The binder, a nanobody, covers a mixed surface on an archaeal SpoVT-AbrB domain-containing protein: one face of a helical segment, together with the neighbouring strands and loops. Nonpolar patches there lie alongside both acidic and basic side chains. All structures and effects described here come from computation, not from experiment.

Target sequence: MKGLKCVKCGKTAKPARLRLEGAVVAGWRCACGEEYLDTEAVEQLLAIRKLASEDLNAKITRQGNSFAVRLPMTVFKAFGLRDKEKLMISIDASNPKAFTLTLPR

Starting nanobody: QVQLQESGGGLVQSGGSLRLSCAASRNNIKFILMGWYRQAPGNQRELVASILSDGTAKYVDSVKGRFTISRDIAENTVYLQMNSLNPEDTAVYYCKGLARLPNPYVAYWGKGTQVTVSS

Backbone model:
Amino acid sequence: MKGLKCVKCGKTAKPARLRLEGAVVAGWRCACGEEYLDTEAVEQLLAIRKLASEDLNAKITRQGNSFAVRLPMTVFKAFGLRDKEKLMISIDASNPKAFTLTLPR
Amino acid sequence: QVQLQESGGGLVQSGGSLRLSCAASRNNIKFILMGWYRQAPGNQRELVASILSDGTAKYVDSVKGRFTISRDIAENTVYLQMNSLNPEDTAVYYCKGLARLPNPYVAYWGKGTQVTVSS
């Protein structure tokens, strides 16, 4: 990741890993003390934070001989999902009421 | 350049209340996220509460039900109402603001205000 020209002092802010609300996000730190955060990383984190504060639901829809789970579009966008993308399913045998979908990339 | 300035800190007895304020030096900077952090001696700075521009608030468990974060968009100010204070709340409290300059985001910090809760 290339350096960033500091708006305050004009020197080059160097790539850094910065914290935003407990998460590590890519950014830049200048010797003068200015901190800059990558726009894409921040927007994703804030979108996920807003989803985490919501009561989200999904309905199961029958489609021929199979079933689909309809995720809200906001979830699709926040996690950067792509059409026809495969997700890994994780089953915890000790919890029969839940399973986890994980983006492998 | 924008500066964040905290006020409202001080000494208070256990069970008491304080209201912290943090004002930006300029009203033309839009903060998408503002928050309060605290740092006790020997500890790392930790999140206390934060609030998005749409009013959605987040709190750490240790302050839920006792602290309330709010903001005044027009005055570019964030507040922290702290009730039922106990000695473990003693720390320097810092204001933080996150503003979007078209690309990238900039994080701004206040200088901090001391809160001391006596038993």
């Amino acid at each position: 990741m290339k350096g960033l020209k500091c708006v305050k002092c004009g020197k080059t802010a160097k790539p850094a890993r910065l914290r935003l609300e407990g998460a590590v996000v890519a950014g830049w730190r200048c010797a003068c003390g200015e901190e800059y955060l990558d726009t894409e990383a921040v927007e994703q984190l804030l979108a996920i934070r807003k989803l985490a504060s919501e009561d989200l639901n999904a309905k199961i829809t029958r489609q021929g001989n199979s079933f689909a789970v309809r995720l809200p579009m906001t979830v699709f966008k926040a996690f950067g999902l792509r059409d026809k993308e495969k997700l890994m399913i994780s089953i915890d045998a000790s919890n029969p009421k839940a399973f986890t979908l994980t983006l492998p990339r | 350049q924008v500066q964040l300035q905290e006020s409202g800190g001080g000494l208070v007895q256990s069970g008491g209340s304080l209201r912290l304020s943090c004002a930006a030096s300029r009203n033309n900077i839009k903060f998408i996220l503002m928050g309060w952090y605290r740092q006790a001696p020997g500890n790392q700075r930790e999140l206390v509460a934060s609030i998005l521009s749409d009013g959605t608030a987040k709190y750490v468990d240790s302050v839920k039900g006792r602290f309330t974060i709010s903001r005044d968009i027009a005055e570019n100010t964030v507040y922290l109402q702290m009730n039922s204070l106990n000695p473990e709340d003693t720390a320097v409290y810092y204001c933080k603001g996150l503003a979007r300059l078209p690309n990238p985001y900039v994080a701004y910090w206040g200088k901090g205000t001391q809160v001391t809760v006596s038993s």

Residues are numbered sequentially along each chain, not by an antibody scheme. Each step mutates the nanobody and is compared with the reference, the best design up to that point.

The first step pairs Leu33Tyr in CDR1 with Ile51Ala in CDR2, and predicted affinity is essentially unchanged. Leu33 rests against the target's Glu21; tyrosine adds a hydrogen bond to it and reaches the target's Leu20 and Leu46. Position 51 only grazes target Arg49 with either side chain. The extra contacts bring no net benefit, and the starting design remains the reference.

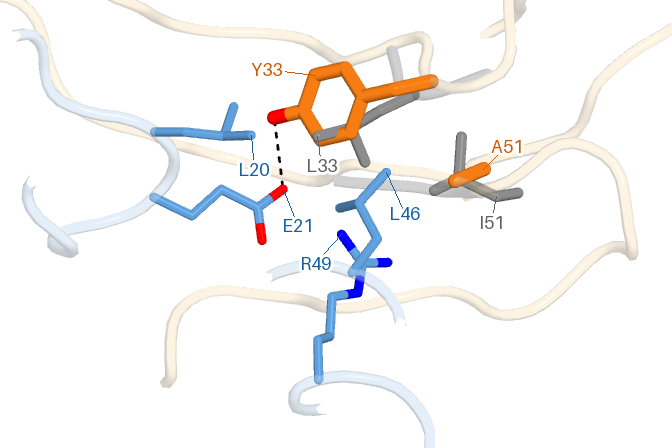
Leu33Tyr and Ile51Ala near target Leu20, Glu21, Leu46 and Arg49, with old side chains in gray, new ones in orange and target residues in blue. In every panel, a dashed line is a polar contact in that particular model; only those that persist from model to model count as bonds in the text.

Ile32Met in CDR1 with Tyr105Ser in CDR3 is far inferior by the score. In the reference, Ile32 packs against target Leu46, while Tyr105 pairs its backbone with target Leu37, lies across Thr39, Val42 and Glu43, and hydrogen-bonds to Glu43. The variant cannot be placed reliably, and the loss cannot be assigned to either mutation.

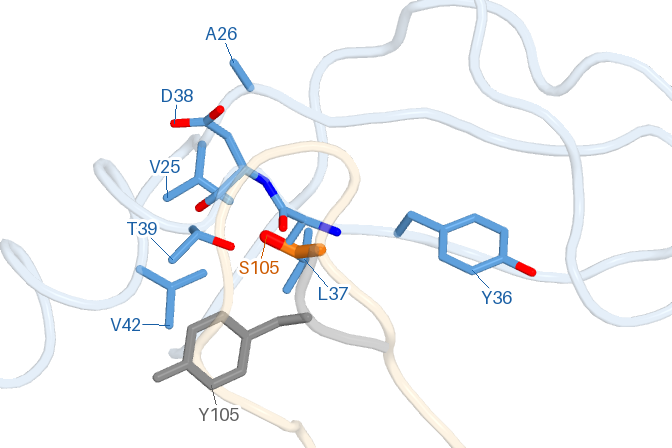
Tyr105Ser, laid onto the earlier design's pose, near target Leu37, Thr39 and Val42.

Arg100Leu, in CDR3, leaves predicted binding about level. Arginine forms a salt bridge with target Glu43, whereas leucine merely brushes Thr39. The charge pair therefore seems dispensable here, though the mutation is not kept.

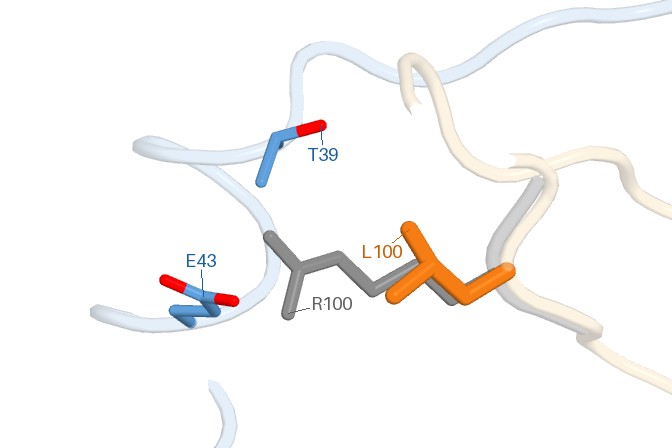
Arg100Leu beside target Thr39 and Glu43.

Thr56Asn in CDR2 and Arg100Lys are together predicted to boost binding. Lysine preserves the salt bridge to target Glu43. Asparagine retains threonine's backbone hydrogen bond to target Arg49 and adds hydrogen bonds to Arg49 and the target's Ser53, as suits an amide that can both donate and accept. This step does not separate the two contributions, and both mutations enter the reference.

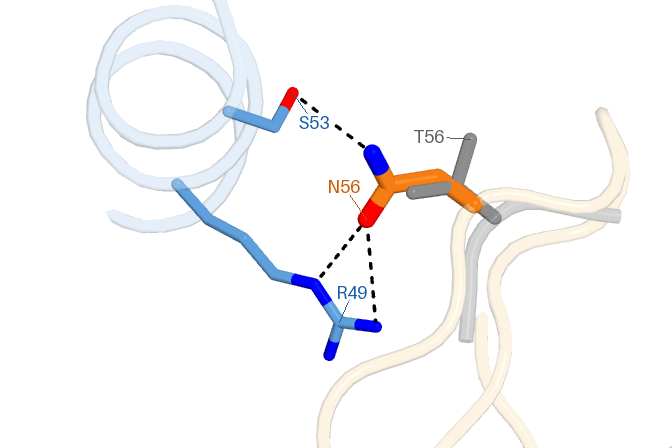
Thr56Asn with target Arg49 and Ser53.

With Asn103Asp in CDR3, the score hardly moves. Asn103 makes only glancing contact with target Thr39 in this reference, and aspartate does the same, so the added charge has no evident partner. Asparagine stays.

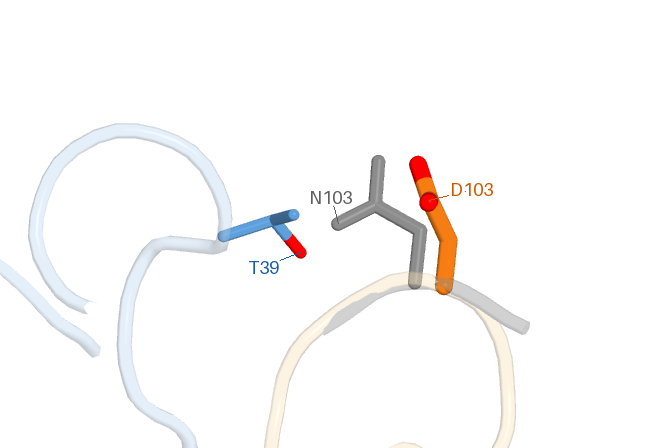
Asn103Asp next to target Thr39.

Ser50Val, in CDR2, is predicted to diminish binding sharply. Serine hydrogen-bonds to both Glu21 and Arg49 of the target and also makes a backbone hydrogen bond with Arg49. Valine leaves no credible model of the complex, plausibly because a branched hydrocarbon cannot replace a hydroxyl between charged groups.

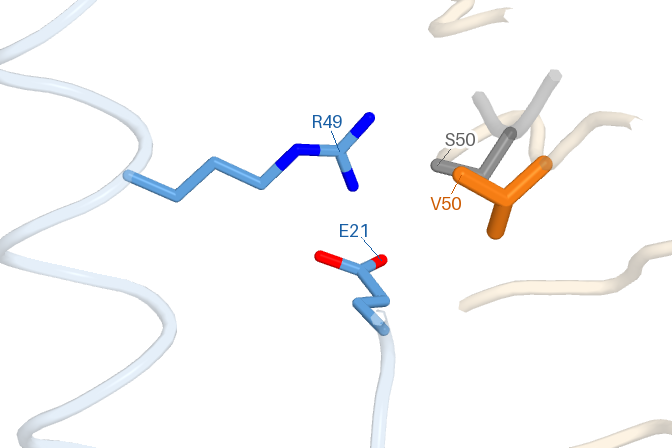
Ser50Val with target Glu21 and Arg49.

For Ser50Trp, Ile51Glu and Tyr105His combined, predicted affinity is much lower, and the binding mode is uncertain. The mutations remove the serine hydroxyl, put a charge near the margin of the interface and shorten the ring that reaches target Glu43. Losing serine could suffice, given the valine result, but the others may contribute.

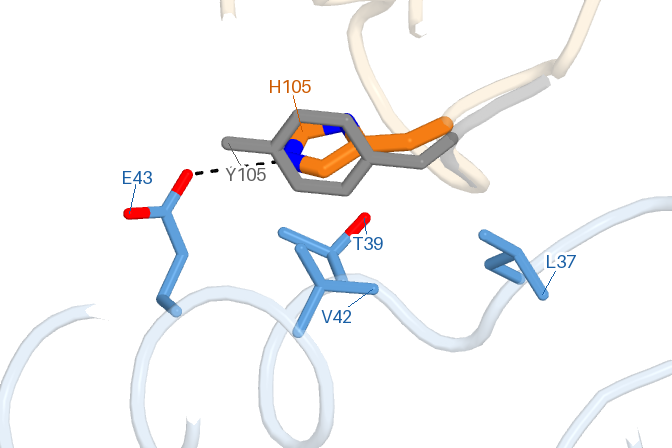
Tyr105His near target Leu37, Thr39, Val42 and Glu43.

The combination of Ser50Gln and Tyr105Phe is markedly inferior by the score, with no dependable placement. Glutamine is polar but probably too long to reproduce serine's bonds to target Glu21 and Arg49. Phenylalanine keeps the ring but lacks the hydroxyl for Glu43; its own effect is unresolved.

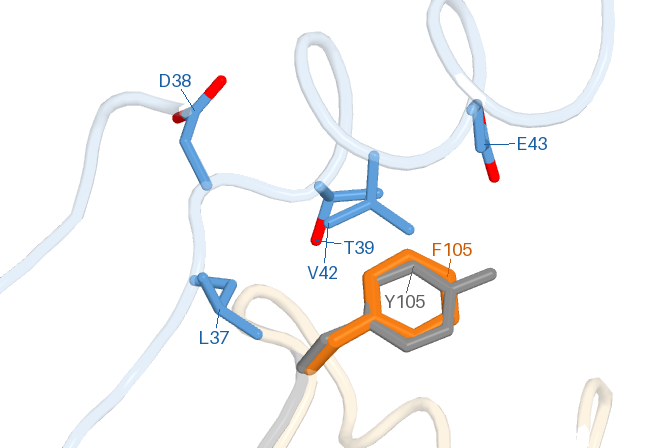
Tyr105Phe near target Leu37, Asp38, Thr39, Val42 and Glu43.

Tyr105Ala alone is predicted to boost binding and joins the reference. The ring's packing and its bond to target Glu43 disappear, but backbone pairing with Leu37 survives. Target Thr39 gains a backbone hydrogen bond from Ala105, a hydrogen bond from the binder's Asn103 and packing from Lys100. The loop apparently compensates by settling around Thr39, suggesting that the backbone matters more here than the ring.

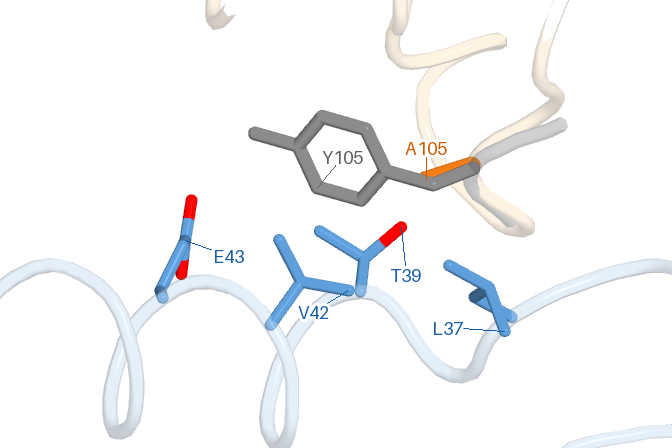
Tyr105Ala with target Leu37, Thr39, Val42 and Glu43.

Asn56Leu and Lys58Glu in CDR2, with Leu98Phe in CDR3, give far lower predicted affinity and no trustworthy structure. Leucine lacks the amide that bonds to target Arg49 and Ser53. Glutamate turns the salt bridge with target Glu21 into a likely repulsion, and phenylalanine adds bulk where Leu98 meets target Leu20. Any of these could be responsible.

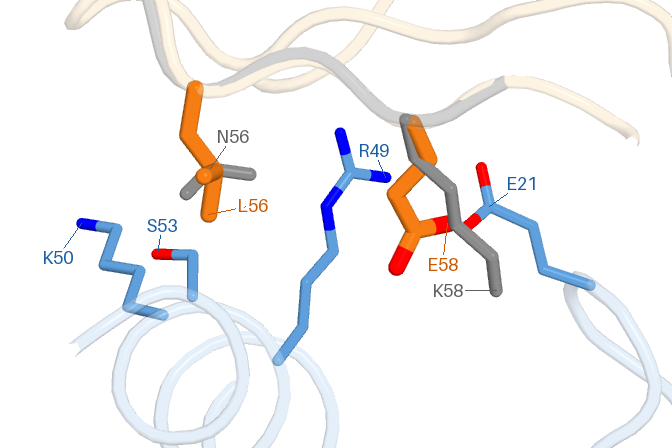
Lys58Glu and Asn56Leu, laid onto the earlier design's pose, near target Glu21, Arg49, Lys50 and Ser53.

Asp54Phe, in CDR2, is predicted to diminish binding. Aspartate forms a salt bridge with target Lys50, whereas phenylalanine finds no stable contact, and the binder's Leu52 also loses its packing on Lys50. The acid probably helps hold this lysine against the loop.

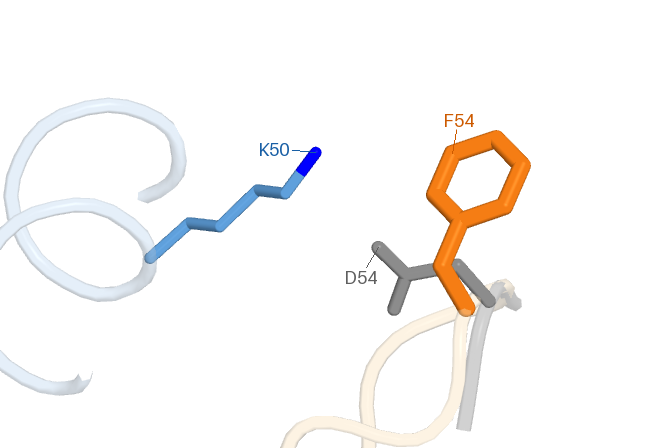
Asp54Phe beside target Lys50.

The reversion Asn56Thr is inferior by the score. The backbone bond to target Arg49 persists, but the additional bonds to Arg49 and Ser53 are lost, as is the packing of Leu52 on target Lys50. This single change supports a role for asparagine in the earlier paired gain.

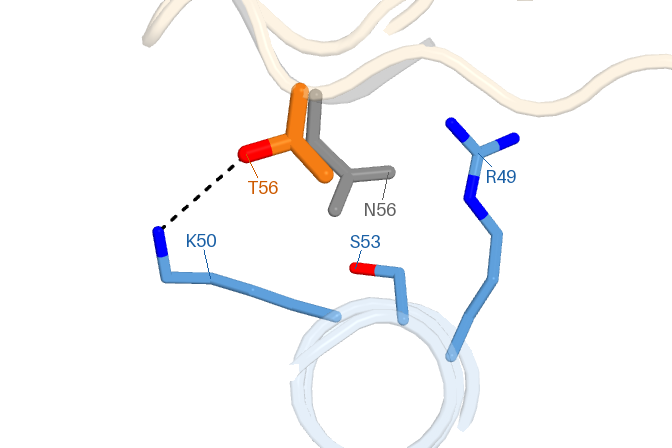
Asn56Thr with target Arg49, Lys50 and Ser53.

Predicted affinity is much lower with Leu33Arg, for which no reliable complex emerges. Leu33 now only skims target Leu20, Glu21 and Arg49, so lost contacts explain little. Since tyrosine was accommodated earlier, the likelier problem is not size but a positive charge close to Arg49.

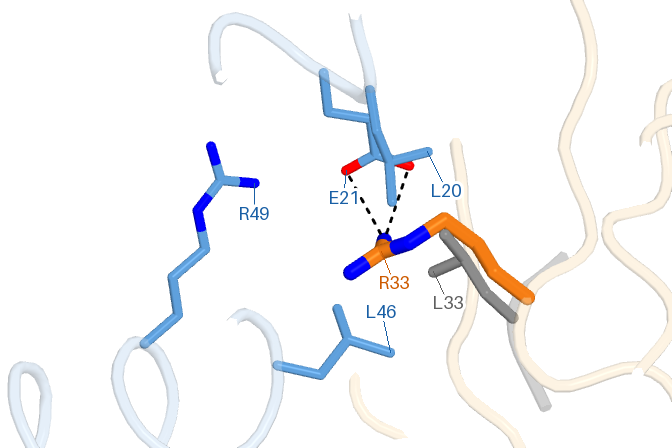
Leu33Arg near target Leu20, Glu21, Leu46 and Arg49.

Ser50Gly is predicted to diminish binding severely, again leaving the position of the nanobody uncertain. Glycine cannot crowd target Glu21 or Arg49, so bulk alone does not account for the sensitivity of this site. Every replacement tried lacks the short hydroxyl side chain that links them.

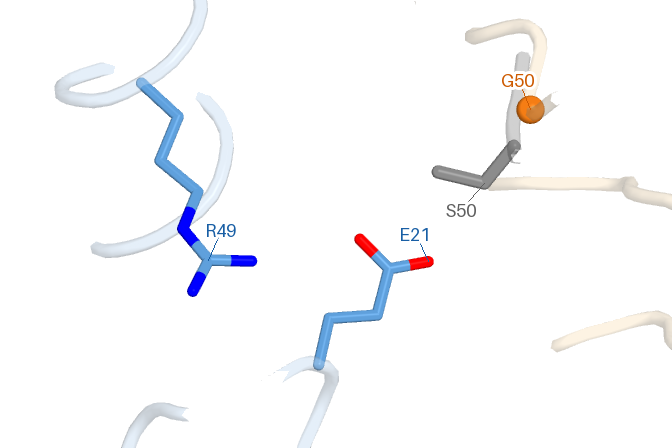
Ser50Gly with target Glu21 and Arg49.

Ser53Leu and Asn56Ser in CDR2, with Pro104Ala in CDR3, score about the same as the reference. The binder's position 53 has no lasting contact in either form, and Ser56 keeps only the backbone bond to target Arg49. Proline packs on target Leu4, Trp28 and Tyr36; alanine retains Tyr36 and makes a backbone bond to Thr39, which loses its bonds to Asn103 and Ala105. Opposing effects may cancel, and none of the three is adopted at this step.

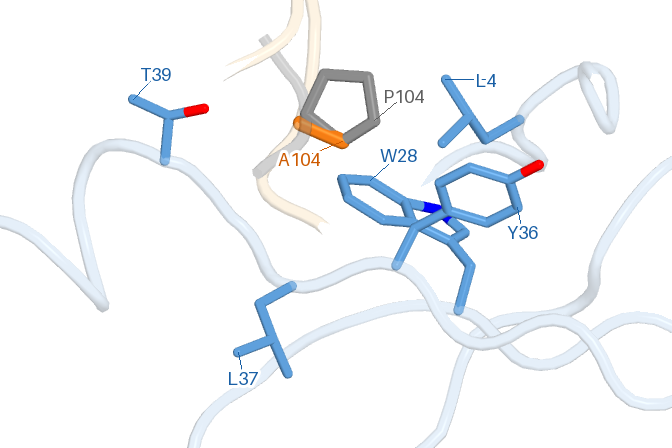
Pro104Ala with target Leu4, Trp28, Tyr36, Leu37 and Thr39.

Leu33Pro, Ile51Asp and the CDR3 mutation Pro102Gly together prove far inferior by the score, with no convincing bound arrangement. Leu33 and Ile51 touch the target only lightly, while Pro102 makes a backbone hydrogen bond to its Thr39. Proline and glycine exchanges alter backbone freedom, and aspartate replaces a hydrophobic residue, so a disturbance of the nanobody itself is possible.

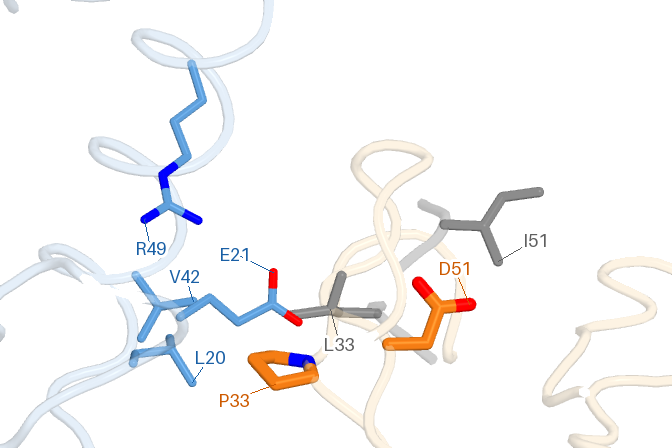
Leu33Pro and Ile51Asp near target Leu20, Glu21, Val42 and Arg49.

With Asn28Asp in CDR1, Pro104Ala and Ala105Tyr, predicted affinity is higher, and all three are carried forward. Position 28 makes no persistent contact before or after. Ala104 gives up target Leu4 and Trp28 but keeps Tyr36, which the binder's Leu101 now also contacts. Tyr105 recovers its packing on target Thr39, Val42 and Glu43 and its bond to Glu43, while Lys100 and Asn103 release Thr39. Tyrosine may fit better beside alanine than beside rigid proline, although no variant isolates this effect.

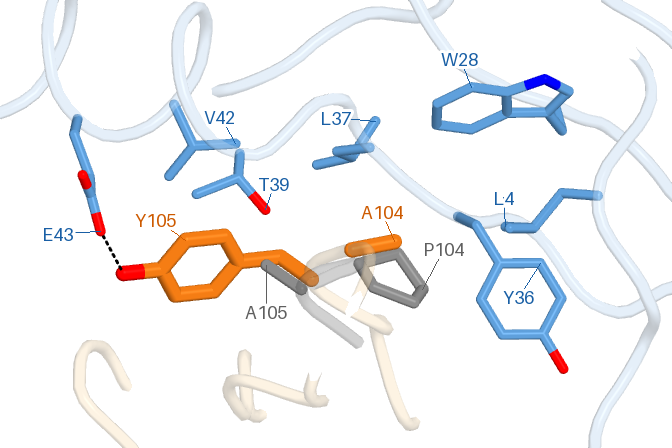
Ala105Tyr and Pro104Ala with target Leu4, Trp28, Tyr36, Leu37, Thr39, Val42 and Glu43.

Leu52Arg, in CDR2, is predicted to diminish binding greatly. Leucine lies against target Leu46, Arg49 and Lys50. Arginine gains a salt bridge to Glu21 and a hydrogen bond to the Leu46 backbone, but target Arg49 loses its bonds to Ser50 and the backbone bond with Asn56, and sits close to the like-charged Lys58 of the binder. The new ion pair seems to come at the expense of a more valuable network.

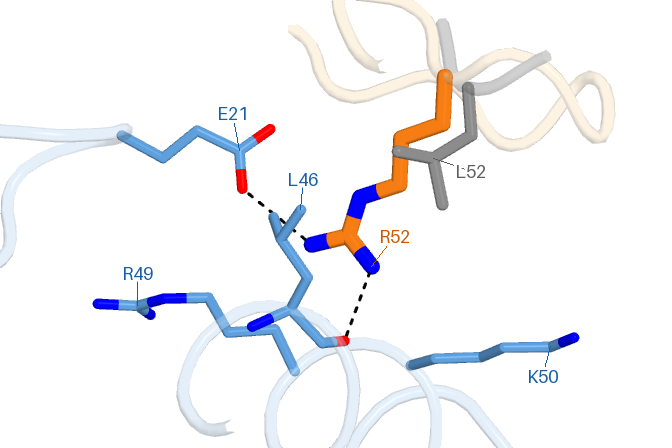
Leu52Arg with target Glu21, Leu46, Arg49 and Lys50.

Lys30Ile in CDR1 and Val106Ile in CDR3 have no appreciable effect on predicted affinity. Neither residue at position 30 engages the target steadily, and isoleucine at 106 packs on target Tyr36 just as valine does. The reference stands.

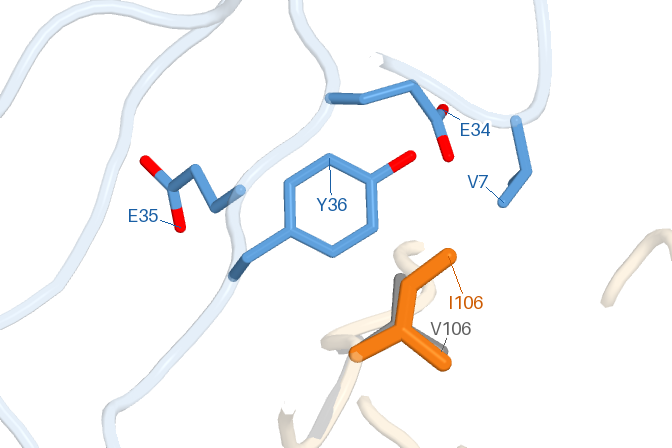
Val106Ile near target Val7, Glu34, Glu35 and Tyr36.

The best design overall carries Asn28Asp, Thr56Asn, Arg100Lys and Pro104Ala, with tyrosine restored at 105. It is far superior to the start by the score, and its interface is modelled with confidence.

Final nanobody: QVQLQESGGGLVQSGGSLRLSCAASRNDIKFILMGWYRQAPGNQRELVASILSDGNAKYVDSVKGRFTISRDIAENTVYLQMNSLNPEDTAVYYCKGLAKLPNAYVAYWGKGTQVTVSS

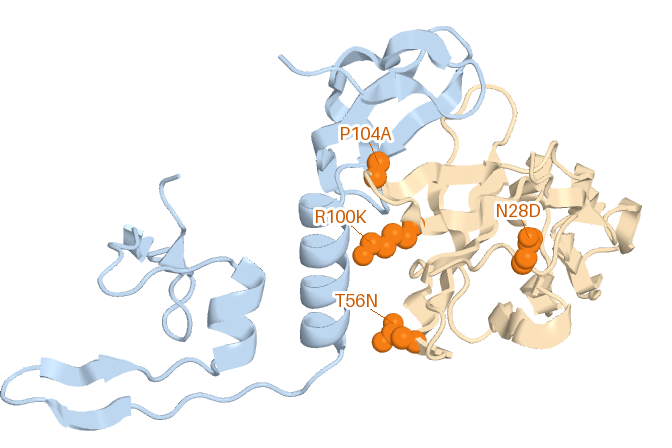
The whole final complex, with the target in pale blue, the binder in pale orange and side chains that differ from the start as orange spheres.

The predictions favor, above all, a precise CDR2 network around the target's Glu21, Arg49 and Lys50. In the binder this means serine at 50, nonpolar leucine at 52, an acid at 54 and asparagine rather than threonine at 56. Lysine at 58 pairs with Glu21, and Ile32 and Leu98 cover target Leu46 and Leu20, although these three are never varied alone.

CDR3 is more accommodating. Its constant feature is backbone pairing between position 105 and target Leu37, with nonpolar residues at 101, 104 and 106 covering Tyr36 in the best design. Tyrosine at 105 appears there with alanine at 104, whereas alanine at 105 is preferred next to proline. Lys100 pairs with target Glu43, but a salt bridge at this position appears optional. The predictions argue against replacing Ser50, removing the acid that faces Lys50, or placing arginine at 33 or 52 near Arg49, even where it offers a new salt bridge.